Nanobody variants against a Bacteroidota toxin

The starting design was a 126-residue nanobody (VHH) that sat against the β-strands of a toxin from Bacteroidota, with CDR3 running alongside the toxin's first strand.

Target sequence: MSKYIILNSANKDLNEIWEYTFNKWSIAQADKYYNSLIDCIQKLADNPKVGKNYDKVEPKLLGFKFGRHIIFYESIENSTIEINRILHESMDLKNRLKK

Starting nanobody: EVQLLESGGGEVQPGGSLRLSCAASGFTDRILLMSWYRQAPGKQREWVSTIYSNGKTRYAESVKGRFTISRDNAKNTLYLQMSSLRAEDTAVYYCAAATPGRGMVNLEDEGSYDYWGQGTLVTVKP

Folding the sequences together gives this model.
């Protein structure tokens, strides 16, 4: 299995997604969606090439849609990815990805 | 056994420069990334900078533009070139490394690192 590096910004994104889902639905649904995102990230680490190219926004940036969110990442070396952000598909991606 | 040994700390005036080194030895696997951390008196240890195995670098906002992380693979040595030093940069600086394997690494989480050095003191005098 492959390692992934999560930037603090992406970790904060995960926490915010959990809180939003908890407030709208339930603790059980928040936990389930959070764990599904983590599982998806691990699968992306194992096969990074499945992501769409977002290099028009940032060089070497890849994105993978999961549910209503896009997981933004970059390949560091074989079997290792860096998770940059996890943003809702409706967000201003250019502005949000700069930070 | 893996060991990390920092050096190059010392006293410097504000606006001055120092270069820190971290000699790495005993690694049997590829080093995925290496980082500098620092701990000011009475404060928690904080992340400063990281260099990945592919050469990509990341910096804490407080040091961006003033510090440069680099690595010499032939010497297996990590460097931190510090310039425009300020009083708030006074701290013990630590080298840390993570090796490849399964799991999550958060650069700003001390628990993500497999190996740590003993630290080298940098003092920026008023």

Residues are numbered sequentially along each chain, not by an antibody scheme. The binder's CDR3 made backbone hydrogen bonds with target Tyr4 and Ile6, while binder Leu33, Tyr52, Val105 and Leu107 gathered around target Ile5. CDR1 and CDR2 met the toxin's acidic Glu74, Glu77 and Glu82. All structures and binding changes described here were predicted by computation, not observed in experiments.

The first mutant combined S53K and R58V in CDR2, and predicted affinity decreased sharply. Ser53 had hydrogen-bonded to target Glu77, and Arg58 had formed a salt bridge with target Glu82. The mutant could not be placed reliably, and the effects of the two replacements could not be separated.

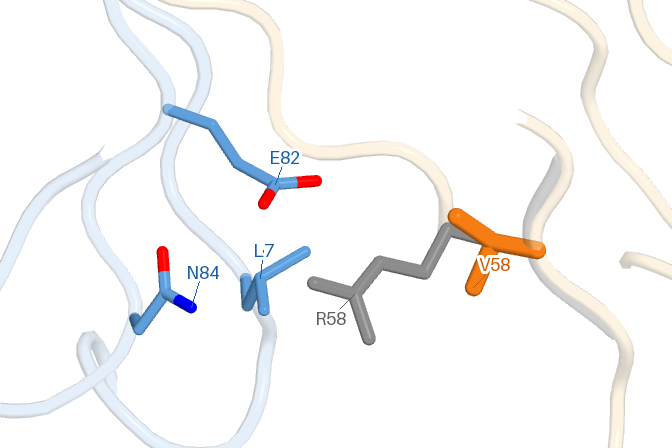
R58V is laid onto the earlier design's pose, with the old side chain gray, the new one orange and target Leu7, Glu82 and Asn84 blue. Each close-up shows one of several predicted models, with close polar atoms joined by dashes; the description keeps to bonds found in a majority of the models.

N54W, also in CDR2, was computed to be strongly unfavorable. Asn54 had rested against target Ile76 and hydrogen-bonded to its backbone. No dependable pose emerged with tryptophan, whose large ring may not fit so close to the strand.

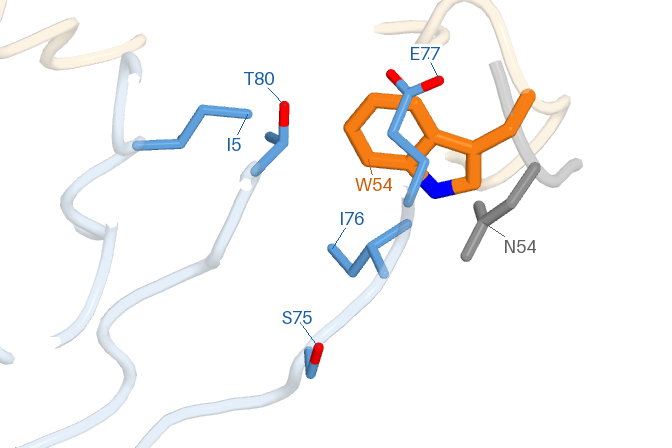
N54W is shown near target Ile76, Glu77 and Thr80.

With G103I and V105A in CDR3, predicted affinity fell far below that of the start. Both original residues had paired with the backbone of the toxin's first strand, and Val105 had also touched target Ile5. The mutant's placement was uncertain, but crowding at 103 or lost packing at 105 could have disturbed that pairing.

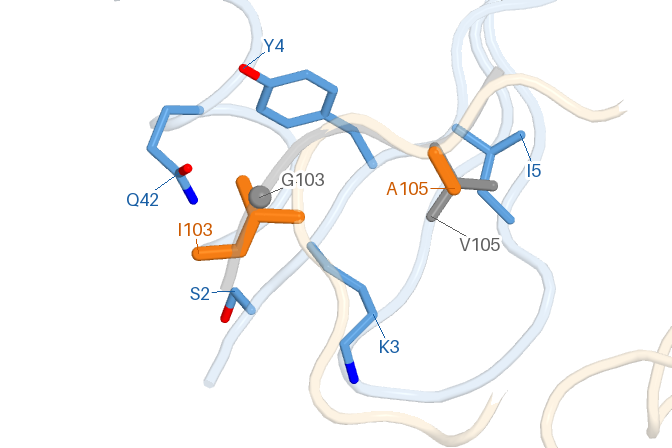
G103I and V105A are shown with target Ser2 through Ile5 and Gln42.

The CDR2 replacement K56T decreased predicted affinity. Lys56 had formed salt bridges with target Glu74 and Glu82, which a short, neutral threonine cannot do. That loss is a likely cause, although the mutant gave no trustworthy pose.

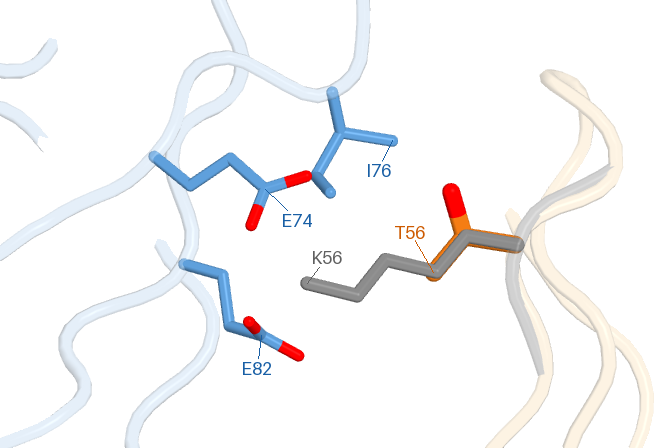
K56T is laid onto the earlier design's pose beside target Glu74, Ile76 and Glu82.

N106M in CDR3 was computed to be favorable, and this mutant displaced the start as the current lead. Asn106 had lain against target Ile6, whereas the longer methionine reached Asn11 on a toxin helix. Binder Asp114 also gained a salt bridge with target Lys3, so part of the benefit may have been indirect.

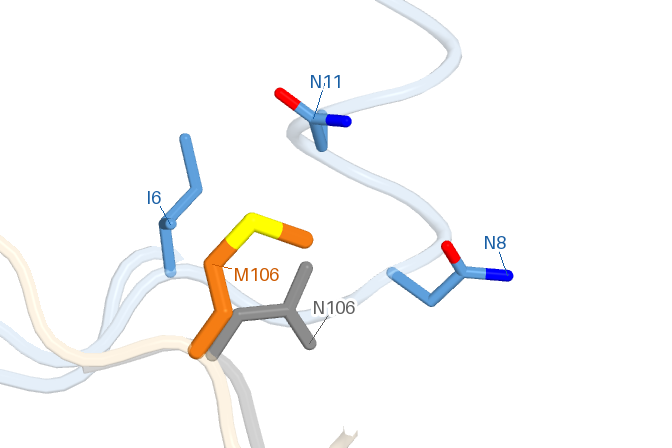
N106M is shown with target Ile6, Asn8 and Asn11.

Predicted affinity decreased when L32Q was introduced into CDR1 of the new lead. Leucine had nestled among target Lys3, Glu77 and Thr80, while glutamine made only a hydrogen bond to Thr80. The backbone of binder Gly103 gained a bond to target Gln42, but binder Arg30, Ser53 and Asn54 lost their polar links to the toxin's Ile76–Glu77 stretch.

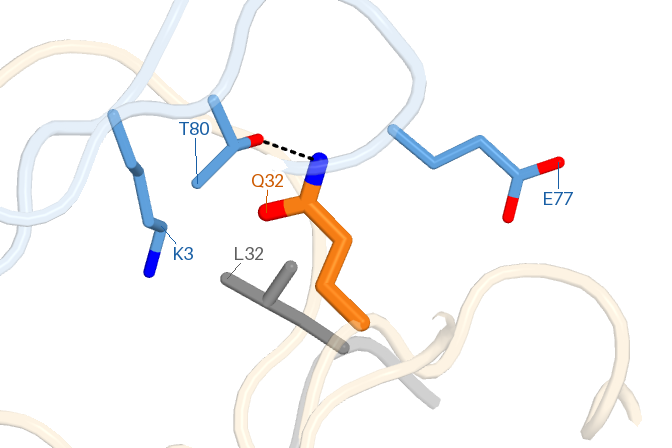
L32Q is shown among target Lys3, Glu77 and Thr80.

L32K, at the same position, was computed to be unfavorable. Lysine found no lasting contact, and the salt bridges from binder Arg30 to target Glu77 and from binder Asp114 to target Lys3 disappeared. Despite its charged neighbors, this site seemed to prefer a nonpolar group against their hydrocarbon stems.

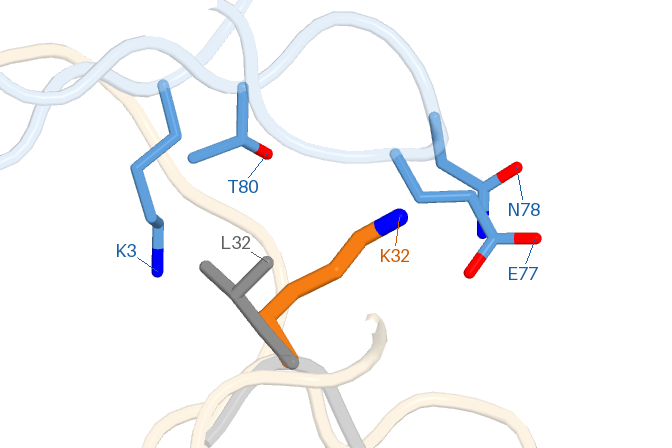
L32K is shown with target Lys3, Glu77, Asn78 and Thr80.

Pairing S53I in CDR2 with V105I in CDR3 increased predicted affinity, and both were carried forward. Ile53 gave up serine's hydrogen bond to target Glu77 and only grazed that residue and Ile76. Ile105 kept valine's backbone pairing and its packing against target Lys3 and Ile5, while binder Arg30 gained packing against Glu77. Added nonpolar surface may have helped, but neither replacement could be credited alone.

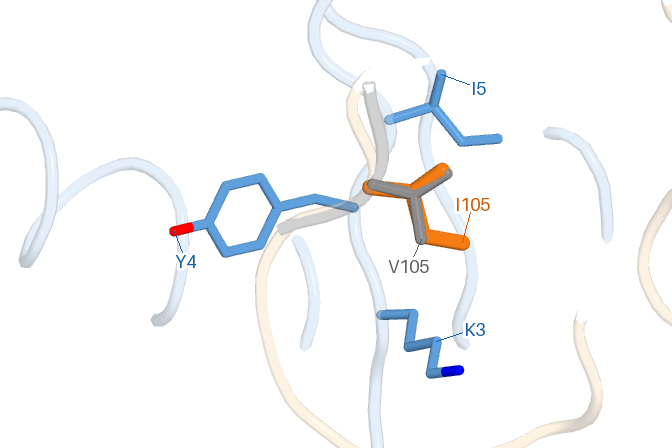
V105I is shown alongside target Lys3, Tyr4 and Ile5.

D114E in CDR3 left predicted affinity essentially unchanged. Either acid formed the salt bridge with target Lys3, whose flexible side chain probably accommodated the difference in length. The current lead kept Asp114.

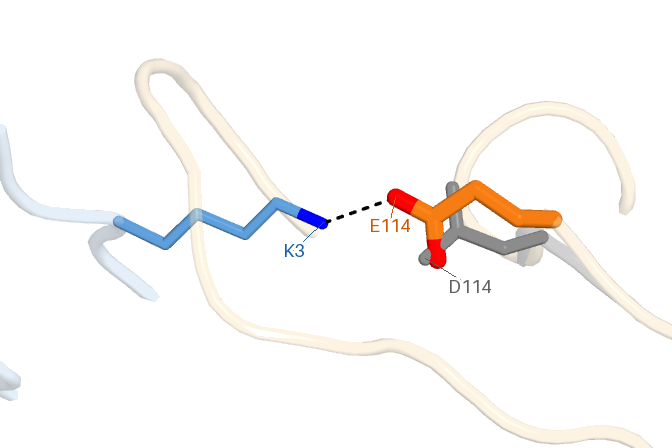
D114E is shown with target Lys3.

The CDR3 mutant A98V was computed to be favorable and became the current lead. Alanine had scarcely reached target Lys3, but the larger valine packed against it, plausibly filling a small gap. Binder Glu108 also gained a hydrogen bond to target Asn8.

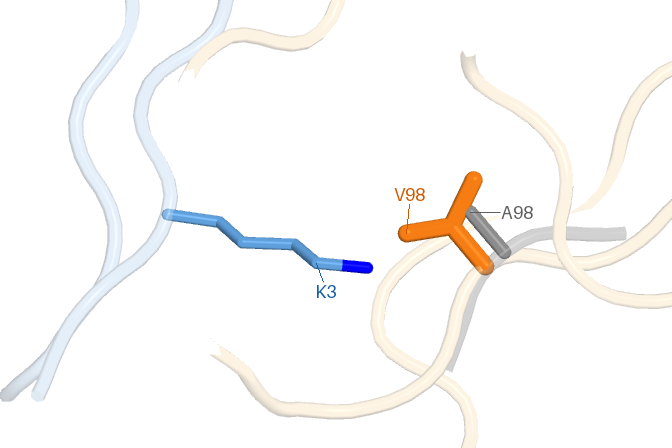
A98V is shown beside target Lys3.

N54Y in CDR2 together with G101Q in CDR3 brought a large decrease in predicted affinity. In the current lead, Asn54 touched target Ile76, and Gly101 made backbone hydrogen bonds with target Ser2 and Lys3. The mutant had no reliable placement. A ring at 54 may again have been too bulky, though losing glycine could also have strained the loop.

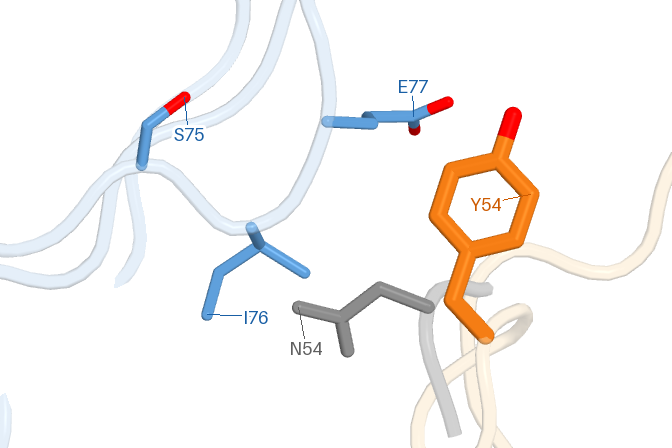
N54Y is shown near target Ser75, Ile76 and Glu77.

The combination of L32D in CDR1 and I105W in CDR3 was computed to be highly unfavorable. Asp32 traded leucine's packing for a salt bridge with target Lys3, and binder Arg30 lost its hold on target Glu77 and Ser79. Trp105 preserved the backbone pairing but no longer packed against target Tyr4. The other mutants at 32 cast suspicion on the aspartate, without clearing the tryptophan.

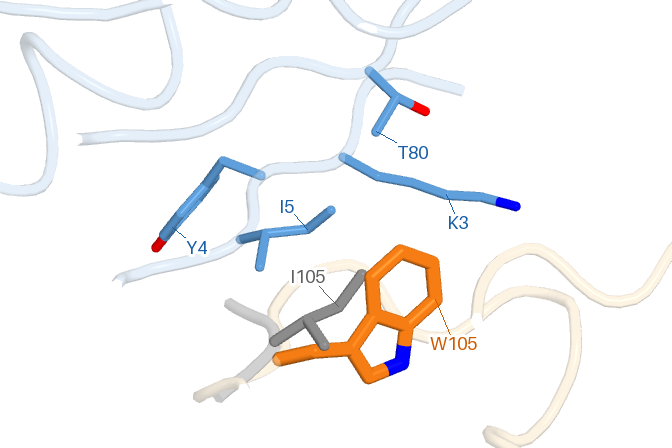
I105W is shown with target Lys3, Tyr4, Ile5 and Thr80.

T99V with the reversion I105V, both in CDR3, was computed to be neutral, and neither was kept. Binder residue 99 bonded to target Lys3 through its backbone, which valine could also do. Val105 retained the strand pairing, although its packing against target Tyr4 was absent, as was the bond from binder Arg30 to target Ser79.

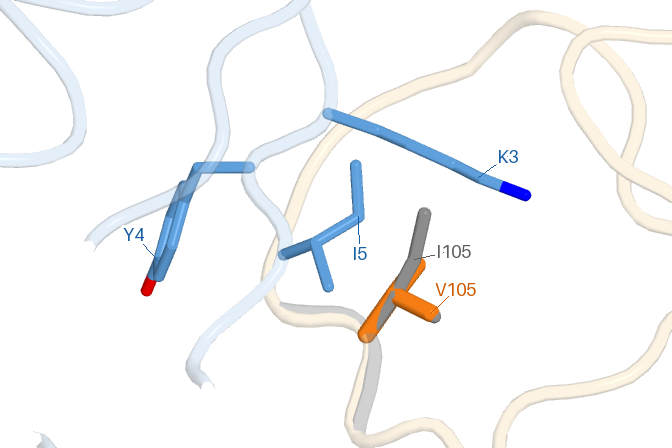
I105V is shown next to target Lys3, Tyr4 and Ile5.

Predicted affinity held steady with E108D in CDR3. The shorter acid still hydrogen-bonded to target Asn8, suggesting that either length could reach. Glu108 stayed in the current lead.

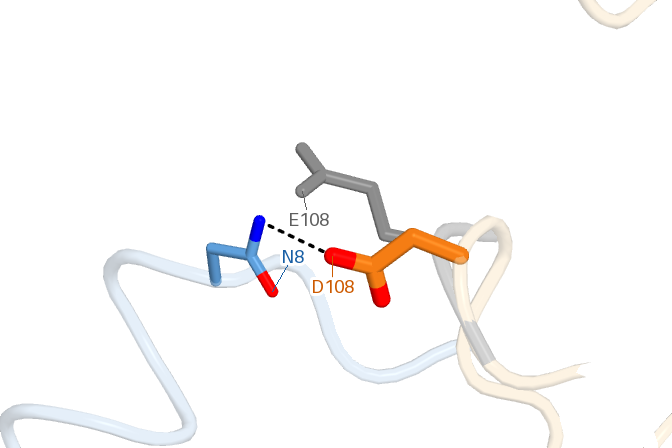
E108D is shown with target Asn8.

R58K in CDR2 made no appreciable difference to predicted affinity and was not adopted. Lysine maintained the salt bridge with target Glu82. This apparently mattered more than its closeness to the like charge of target Lys99, or the loss of the bond between binder Arg30 and target Ser79.

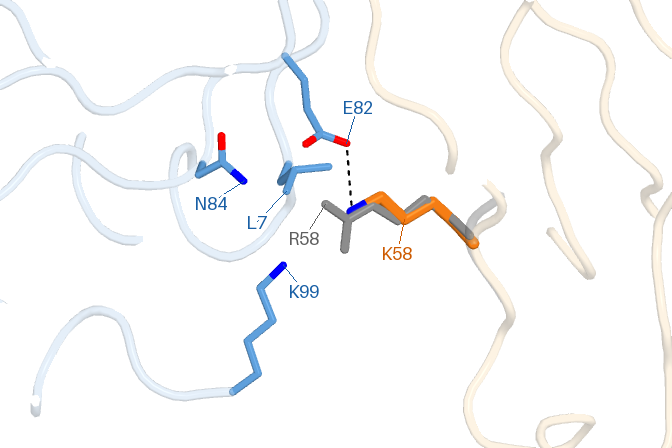
R58K is shown among target Leu7, Glu82, Asn84 and Lys99.

I105M in CDR3 was computed to be about neutral, so isoleucine remained. Methionine kept the backbone pairing and covered target Lys3 and Ile5. Packing against target Tyr4 was lost at little apparent cost, along with hydrogen bonds from binder Arg30 and Glu108 to target Ser79 and Asn8, respectively.

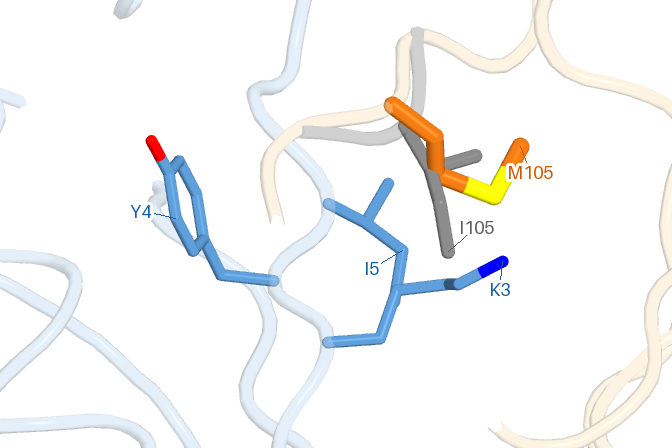
I105M is shown alongside target Lys3, Tyr4 and Ile5.

With R58T in CDR2, predicted affinity decreased steeply. Threonine made no persistent contact with the toxin, so the salt bridge to target Glu82 was gone, and binder Tyr52 also came away from target Ile5. Since lysine had been tolerated, the position appeared to need a long, positive side chain.

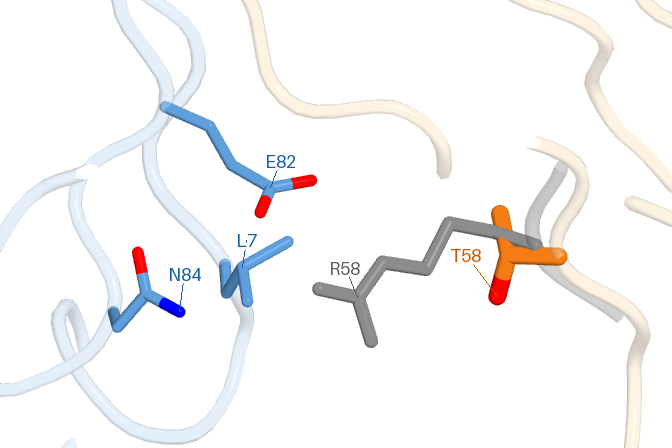
R58T is shown with target Leu7, Glu82 and Asn84.

The best design overall carried S53I, A98V, V105I and N106M. Its predicted affinity was far higher than that of the start, and its interface was modelled with moderate confidence.

Final nanobody: EVQLLESGGGEVQPGGSLRLSCAASGFTDRILLMSWYRQAPGKQREWVSTIYINGKTRYAESVKGRFTISRDNAKNTLYLQMSSLRAEDTAVYYCAAVTPGRGMIMLEDEGSYDYWGQGTLVTVKP

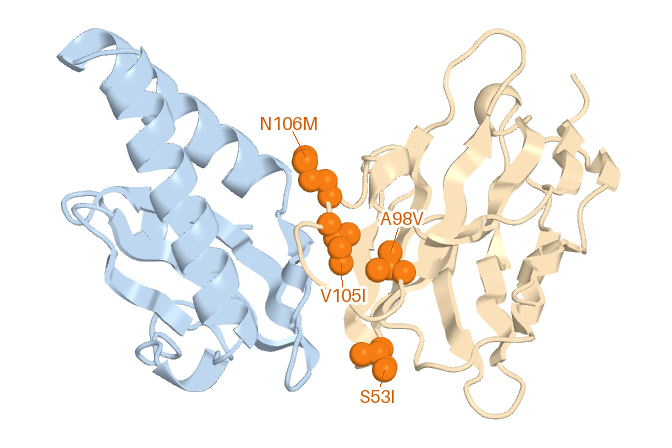
The whole final complex is shown with the target pale blue, the binder pale orange and the side chains that differ from the start as orange spheres.

For this toxin, the predictions favored a binder whose CDR3 pairs with the backbone of the first strand and surrounds target Lys3 and Ile5 with nonpolar side chains. On the binder, that meant leucine at 32, valine at 98 and a medium-sized hydrophobic residue at 105, where isoleucine, methionine and valine appeared comparable. Methionine at 106 extended the contact to target Asn11. The predictions also favored long, positive side chains at binder 56 and 58, facing the acidic patch of target Glu74 and Glu82, while either acid served at binder 108 and 114.

The changes to avoid in the binder were polar or charged residues at 32, short neutral ones at 56 or 58, and large aromatic rings at 54. Keeping Gly101 and Gly103 also looked prudent, although each was replaced only together with another residue.